# Refining a nanobody against a fungal Lon proteolytic domain

The target is the Lon proteolytic domain of peroxisomal Lon protease homolog 2 from Aspergillus niger.

Target sequence: HGRPGVVTGLVAYSTGGQGSILFIEVADMPGNGRVQLTGKLGDVLKESVEVALTWVKAHAFELGLTADPTEDIMKNRSLHVHCPSGAIPKDGPSAGLAHTMGLISLFTGKAVPPSVAMTGEVSLRGKVMPVGGIKEKLIGALRAGVKTVLLPHHNRKDVKDVPQEVSEGLEIVYVTHIWEAIRQVWPD

Starting nanobody, numbered sequentially rather than by an antibody scheme: QVKLEESGGGLVQAGRSLRLSCAASEHLSGFLTMGWFRQAPGKERESVAVIMIDLNIKSYADSVKGRFTISRDNAKKTLYLQMNSLKPEDTAVYYCAALLDLEDEEWSWGQGTQVTVSS

Predicted starting complex, target first:
């Protein structure tokens, strides 16, 4: 079962040509807008979390999280993002989509299904940008029992080189914007 | 081109209720977010209530929390605003608006319906 604020990301490691899933956990607590990162990968992913939070704060009104477009949704809460220990990822900000979806999941109370994994870098405008390590990420996803993978649209060309049994074992969905990921994860 | 048509406004005594309706030309599931806005004479338009359609997440302006309820009927392609315990300061033209997605961030607006609350 999924929990709000828990998202399955994908990582390709800088050593060994391997990949795996990465559980990203986001929790909130009373506070005044501080963000803590823990886990060995937390320092590597700090900027990705900051971009994701900036985007969610900037669009909180459009996302229905507040009826006041001038409200800072962090004014009465602080966040803790836990990024588990592991080898250093070879493409640092590729968890941006996962962080953004984790924050939306937390703030809305709607869980991302654990069978869905995702990767992608996110711009400040919410565009889902291409990332590296697609082959390693998809192999890792299949081995971990993932059913659906959200990939950046512009990584479509990189799936051609993935073994057929891997690409046939996953439902691959291409997205160009965070809104498309929202609709795919939470249809209706 | 999305069309939105508000109805249900009128003159009402303070403390009473009104329900506004917004009929959409499109299925509501096609929008990311819909909302109600209002503009009193001489003031800037302000948001009153918003709903993120896919997740049914609702948010309200502080001035209306506990008194107003946003809701929808997908089969009728209609968004509602139930306004209870109305106050004279709720007097405004009320607008329905819908946001298709976040790429263009462009809202579609209705023509508005007048709500007047007499003391």
């Amino acid at each position: 079962h999924g929990r709000p604020g828990v998202v399955t990301g994908l990582v390709a490691y800088s050593t060994g040509g391997q990949g795996s899933i990465l559980f990203i956990e986001v929790a909130d607590m009373p506070g005044n807008g501080r963000v803590q990162l823990t886990g060995k990968l937390g320092d590597v992913l700090k900027e990705s979390v900051e971009v994701a939070l900036t985007w969610v704060k900037a669009h909180a009104f459009e996302l229905g999280l507040t009826a006041d477009p001038t409200e800072d949704i962090m004014k009465n809460r602080s966040l803790h993002v836990h990024c588990p220990s592991g080898a250093i990822p070879k493409d640092g900000p590729s968890a941006g989509l996962a962080h953004t979806m984790g924050l939306i999941s937390l703030f809305t109370g709607k869980a991302v299904p654990p069978s869905v994994a995702m990767t992608g870098e996110v711009s400040l405008r919410g565009k889902v940008m291409p990332v590296g390590g697609i082959k390693e990420k998809l192999i890792g996803a299949l081995r971990a029992g993932v059913k659906t993978v959200l990939l950046p649209h512009h990584n479509r060309k990189d799936v051609k080189d993935v073994p057929q049994e891997v690409s046939e074992g996953l439902e691959i969905v291409y997205v160009t914007h965070i809104w498309e990921a929202i609709r795919q994860v939470w249809p209706d | 081109q999305v069309k939105l048509e508000e109805s249900g406004g009128g003159l009402v005594q303070a403390g009473r209720s009104l329900r506004l309706s917004c009929a959409a030309s499109e299925h509501l599931s096609g929008f990311l977010t819909m909302g109600w806005f209002r503009q009193a004479p001489g003031k800037e338009r302000e948001s009153v209530a918003v709903i993120m359609i896919d997740l049914n997440i609702k948010s309200y302006a502080d001035s209306v929390k506990g008194r107003f309820t946003i809701s929808r009927d997908n089969a009728k392609k209609t968004l509602y605003l139930q306004m209870n315990s109305l106050k004279p300061e709720d007097t405004a033209v009320y607008y329905c608006a819908a946001l298709l997605d976040l790429e263009d961030e462009e809202w579609s607006w209705g023509q508005g319906t007048q709500v007047t609350v007499s003391s």

All structures and effects described here are a model's predictions, and none has been verified by measurement.

## Round 1: L32I

The binder's L32, in CDR1, only grazes the target's E62 and R183. Relative to the starting design, L32I is likely beneficial for binding, and it becomes the running best.

I32 packs against the target's W179, which also gains contact with binder M52 while losing D101. Isoleucine branches closer to the backbone than leucine, which may present its hydrophobic surface better to the tryptophan ring.

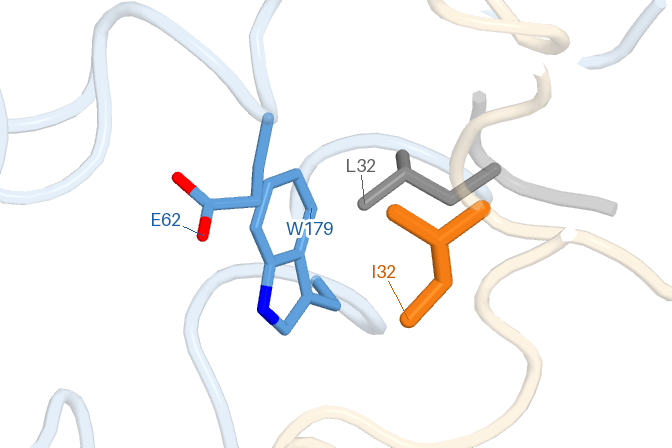
L32I near the target's E62 and W179, with the old side chain gray, the new one orange and target residues blue. Dashes in these pictures mark polar contacts in a single prediction; only those that persist from model to model count as bonds in the text.

## Round 2: D54S

In CDR2, D54 rests against the target's R183 and forms a salt bridge with it. The model rates D54S an affinity-enhancing change, and it is carried forward.

S54 gives up the bridge and merely brushes target I182, W186, P187 and D188. A plausible explanation is that the aspartate's desolvation and proximity to the acidic D188 cost more than the bridge repaid.

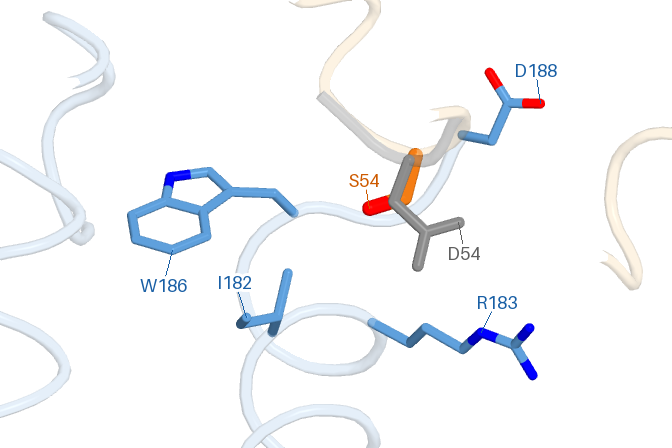
D54S beside target I182, R183, W186 and D188.

## Round 3: M52K

M52, also in CDR2, lies against the target's L63 and W179. From what the model says, M52K likely diminishes binding severely, so methionine stays.

The variant yields no reliable pose from which to read contacts. Lysine resembles methionine in length, but its charge may be hard to bury among these hydrophobic neighbors.

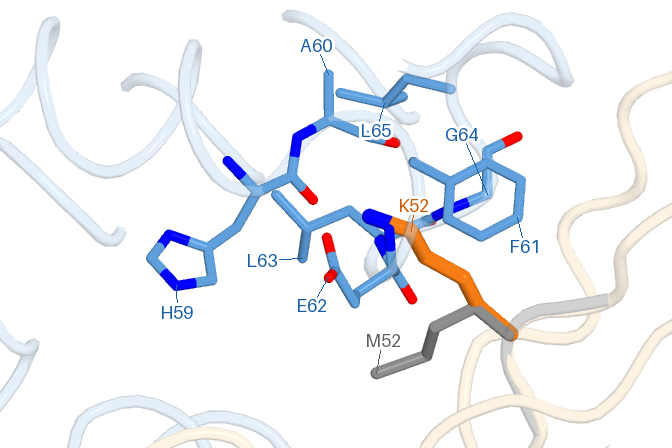
M52K laid onto the earlier design's pose, beside target H59 through L65.

## Round 4: S54Y

The binder's S54 sits lightly against target I182 and W186 through D188. Against the running best, S54Y is predicted to leave binding about the same, and serine is kept.

Y54 packs on I182 and R183 and hydrogen-bonds to the latter. Elsewhere, binder D101 forms a salt bridge with R183, while L102 leaves W179. The site apparently has room for a large neutral residue without rewarding it.

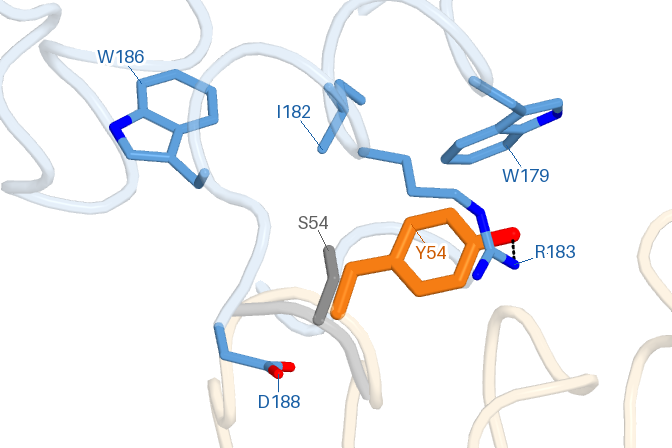
S54Y with target W179, I182, R183, W186 and D188.

## Round 5: E103W

In CDR3, E103 makes only glancing contact with the target's K127. Relative to the running best, E103W seems in the model to disfavor complex formation, and it is dropped.

W103 lies against target K127 and H177, so added contact alone does not explain the result. Perhaps this polar patch offers too little to a bulky, mostly hydrophobic ring.

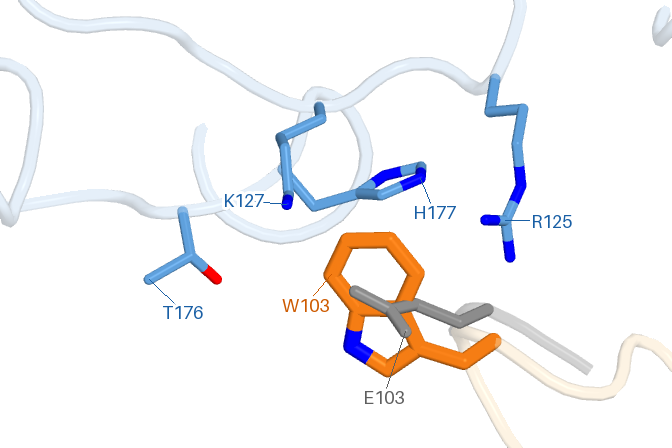
E103W near target R125, K127, T176 and H177.

## Round 6: S59R

S59, in CDR2, hydrogen-bonds to the backbone of the target's loop residues G64, L65 and T66, and nestles against T66 and A67. The predicted outcome of S59R is a large loss of binding, so serine remains.

R59 spreads along G64 through A67 but retains only the bond to G64, and binder V50 loses A67. A long side chain probably cannot place its polar groups where the short hydroxyl sits.

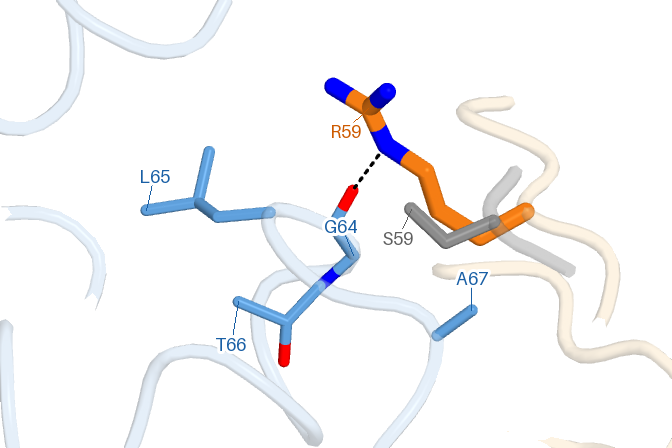
S59R against the target loop from G64 to A67.

## Round 7: I32W

The binder's I32 rests on the target's W179. Relative to the running best, I32W is expected to be highly detrimental to binding, and isoleucine is retained.

W32 touches both W179 and R183, while binder V50 again parts from A67. The larger ring may wedge the binder away from the target helix, disturbing the fit elsewhere.

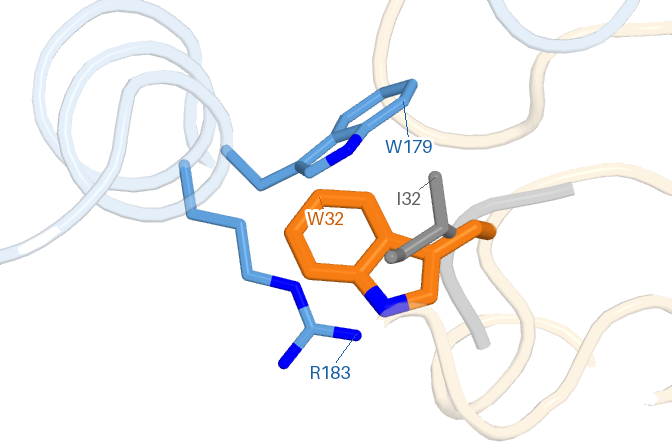
I32W beside target W179 and R183.

## Round 8: S59E

This replacement returns to S59 and its hydrogen bonds with the target's G64–T66 backbone. In the modelled complex, S59E is a strongly affinity-reducing change and is discarded.

E59 lies along G64 through A67 but makes none of those bonds. Glutamate is longer than serine and, when charged, cannot donate a hydrogen bond. With both charges faring poorly, size and bonding geometry seem decisive.

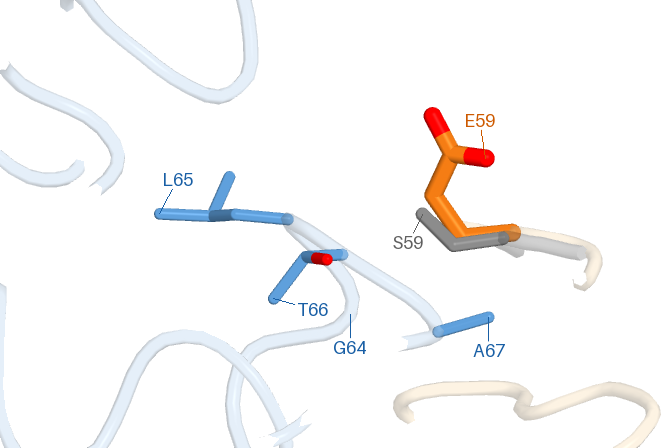
S59E alongside target G64, L65, T66 and A67.

## Round 9: G30R

G30, in CDR1, scarcely meets the target's R183. According to the model, G30R likely has little effect on binding, so glycine stays.

R30 bonds to R183 through its own backbone. Binder D101 gains a salt bridge to R183, and L102 loses W179. The new side chain finds no evident partner, which may be why little changes.

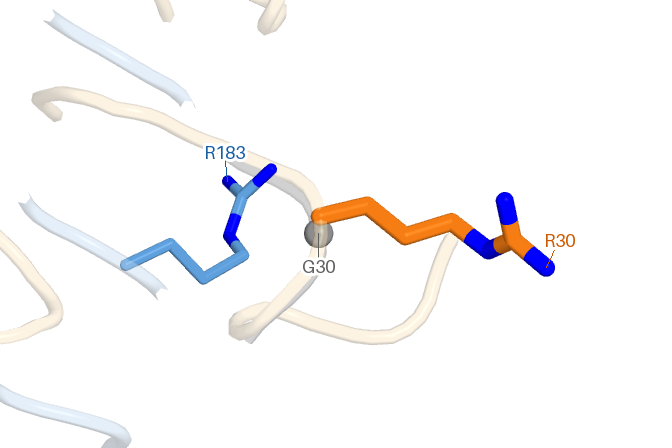
G30R near the target's R183.

## Round 10: V50L

V50, in CDR2, packs against the target's F61 and A67. Against the running best, V50L is predicted to make a much poorer binder, and it is not kept.

L50 keeps F61 but trades A67 for G64. Despite some new peripheral contacts, binder S59 loses its bond to T66, T33 its packing on E62, and I57 its contact with G64. One extra carbon appears enough to crowd this snug region.

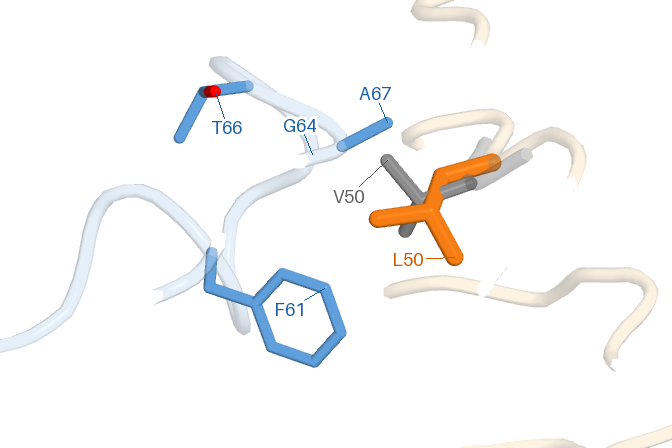
V50L among target F61, G64, T66 and A67.

## Round 11: M52N

The binder's M52 still leans on target L63 and W179. Relative to the running best, M52N appears in the model to favor complex formation, and it joins L32I and D54S.

N52 keeps L63, releases W179 and hydrogen-bonds to the backbone of E62. Binder N74 also gains a bond to D188, while L55 loses T108 and L102 loses W179. Unlike lysine, the short, neutral amide can probably satisfy the backbone without burying a charge.

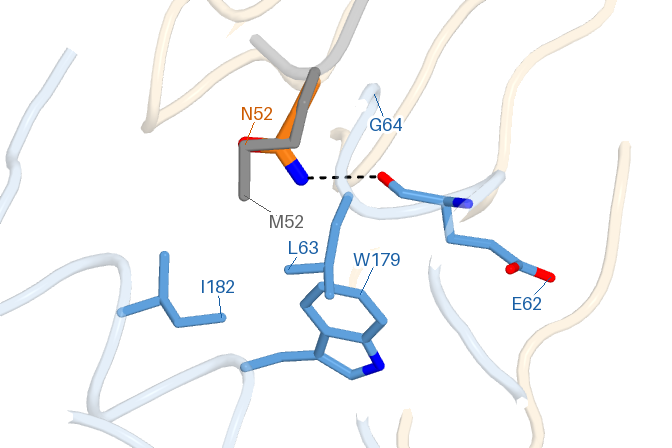
M52N with target E62, L63, G64, W179 and I182.

## Round 12: S29V

S29, in CDR1, bonds through its backbone to the target's R183. The computed outcome of S29V is no real change in binding, so serine is kept.

V29 only skims R183. Binder L55 and L102 regain T108 and W179, respectively, while I53 loses D188. These shifts may cancel, or the original bond may contribute little.

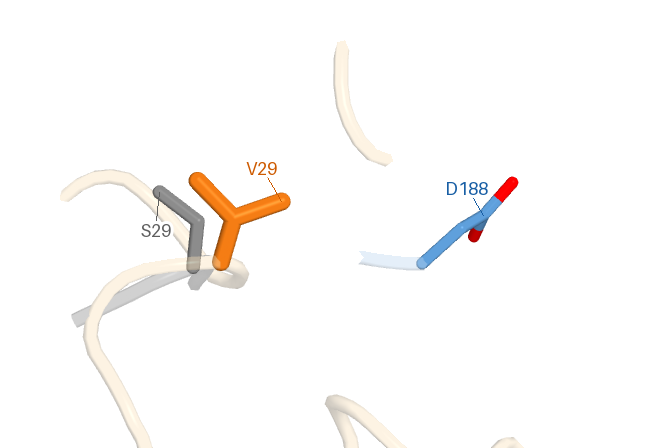
S29V shown with the target's D188.

## Round 13: S59W

The binder's S59 remains hydrogen-bonded to the target's G64–T66 backbone. Relative to the running best, S59W is likely very detrimental to binding, and it is set aside.

W59 touches T66 and A67, but serine's bonds vanish. Binder V50 loses A67 and I53 loses D188, although L55 gains a backbone bond to K110. A neutral ring fares as poorly as the charged replacements, again suggesting that this site needs a small hydrogen-bonding group.

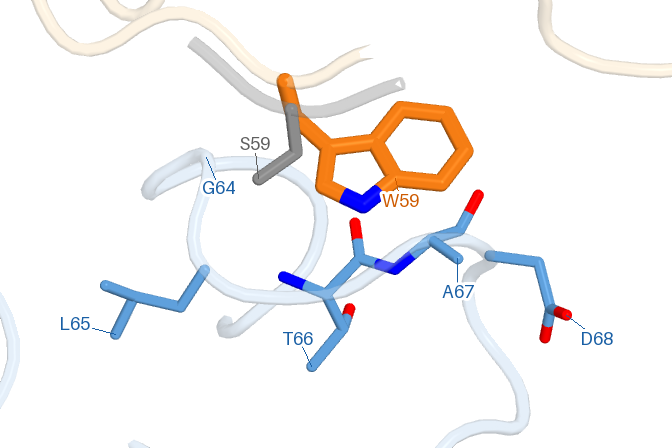
S59W beside target G64 through D68.

## Round 14: E103Y

In the running best, E103 has no persistent contact with the target. The model finds E103Y an essentially affinity-neutral change, and glutamate stays.

Y103 packs on target K127 and H177 and hydrogen-bonds to T176, while binder L102 regains W179. Its hydroxyl may suit this polar patch better than tryptophan does, though the two are tested in slightly different designs.

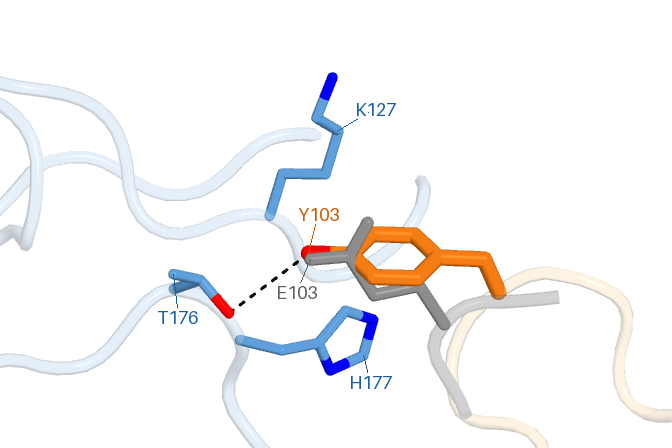
E103Y near target K127, T176 and H177.

## Round 15: S54R

The binder's S54 now lightly touches target I182, R183 and W186 through D188. By the model's account, S54R likely diminishes binding, so serine is retained.

R54 packs against I182, R183 and D188, but brings its positive charge close to R183. Binder I53 loses D188, while L102 regains W179. With R183 and D188 both nearby, either charge at position 54 may meet repulsion, which would explain why serine and tyrosine fare best.

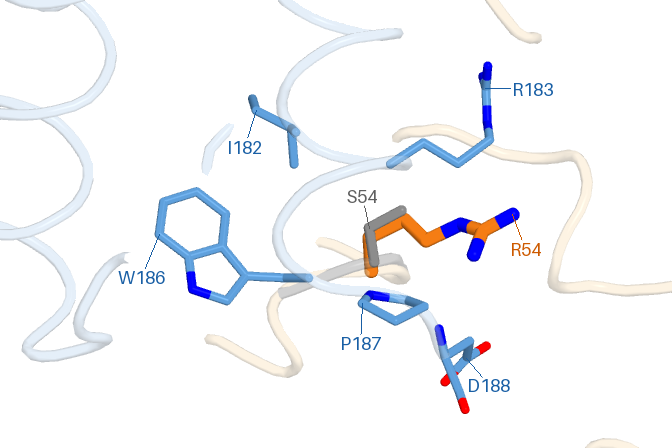
S54R among target I182, R183, W186, P187 and D188.

## The resulting design

The best design overall carries L32I, D54S and M52N. It is predicted to bind far better than the starting nanobody, with a confidently modelled interface.

Final sequence: QVKLEESGGGLVQAGRSLRLSCAASEHLSGFITMGWFRQAPGKERESVAVINISLNIKSYADSVKGRFTISRDNAKKTLYLQMNSLKPEDTAVYYCAALLDLEDEEWSWGQGTQVTVSS

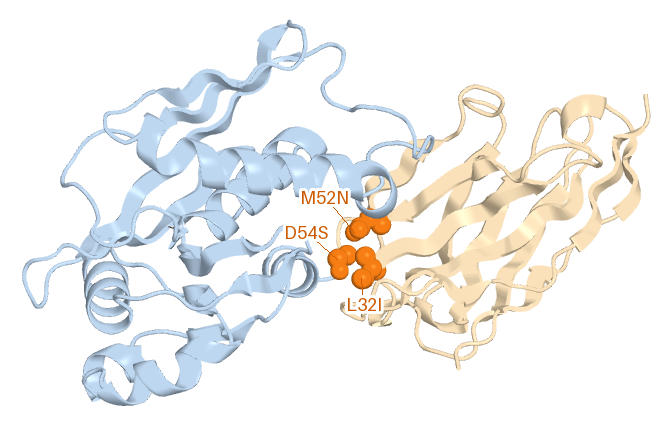
The final complex, with the target pale blue, the binder pale orange and side chains that differ from the start as orange spheres.

## What the target wants

The predictions favor a close fit around the target's F61–A67 stretch. Binder F37, S47, V50 and W107 surround F61, while T33, S47, N52 and S59 hydrogen-bond to the target backbone. Position 59 prefers serine, position 50 compact valine, and position 52 a short, neutral amide.

Nearby, the model favors isoleucine at binder position 32 against W179. The hydrophobic L55 and I57 together cover target I104, T108, K110, I182 and W186. At the rim, binder D101 pairs with R183, and R72 and N74 engage D188, though these contacts are not tested directly. Position 54 does best uncharged, and the replacements at 29, 30 and 103 offer no predicted gain.

The predictions argue against extra bulk at binder positions 32, 50 and 59, lysine at 52, either charge at 54, and tryptophan at 103. On this surface, they favor modest side chains with well-placed hydrogen bonds over larger ones that simply touch more of the target.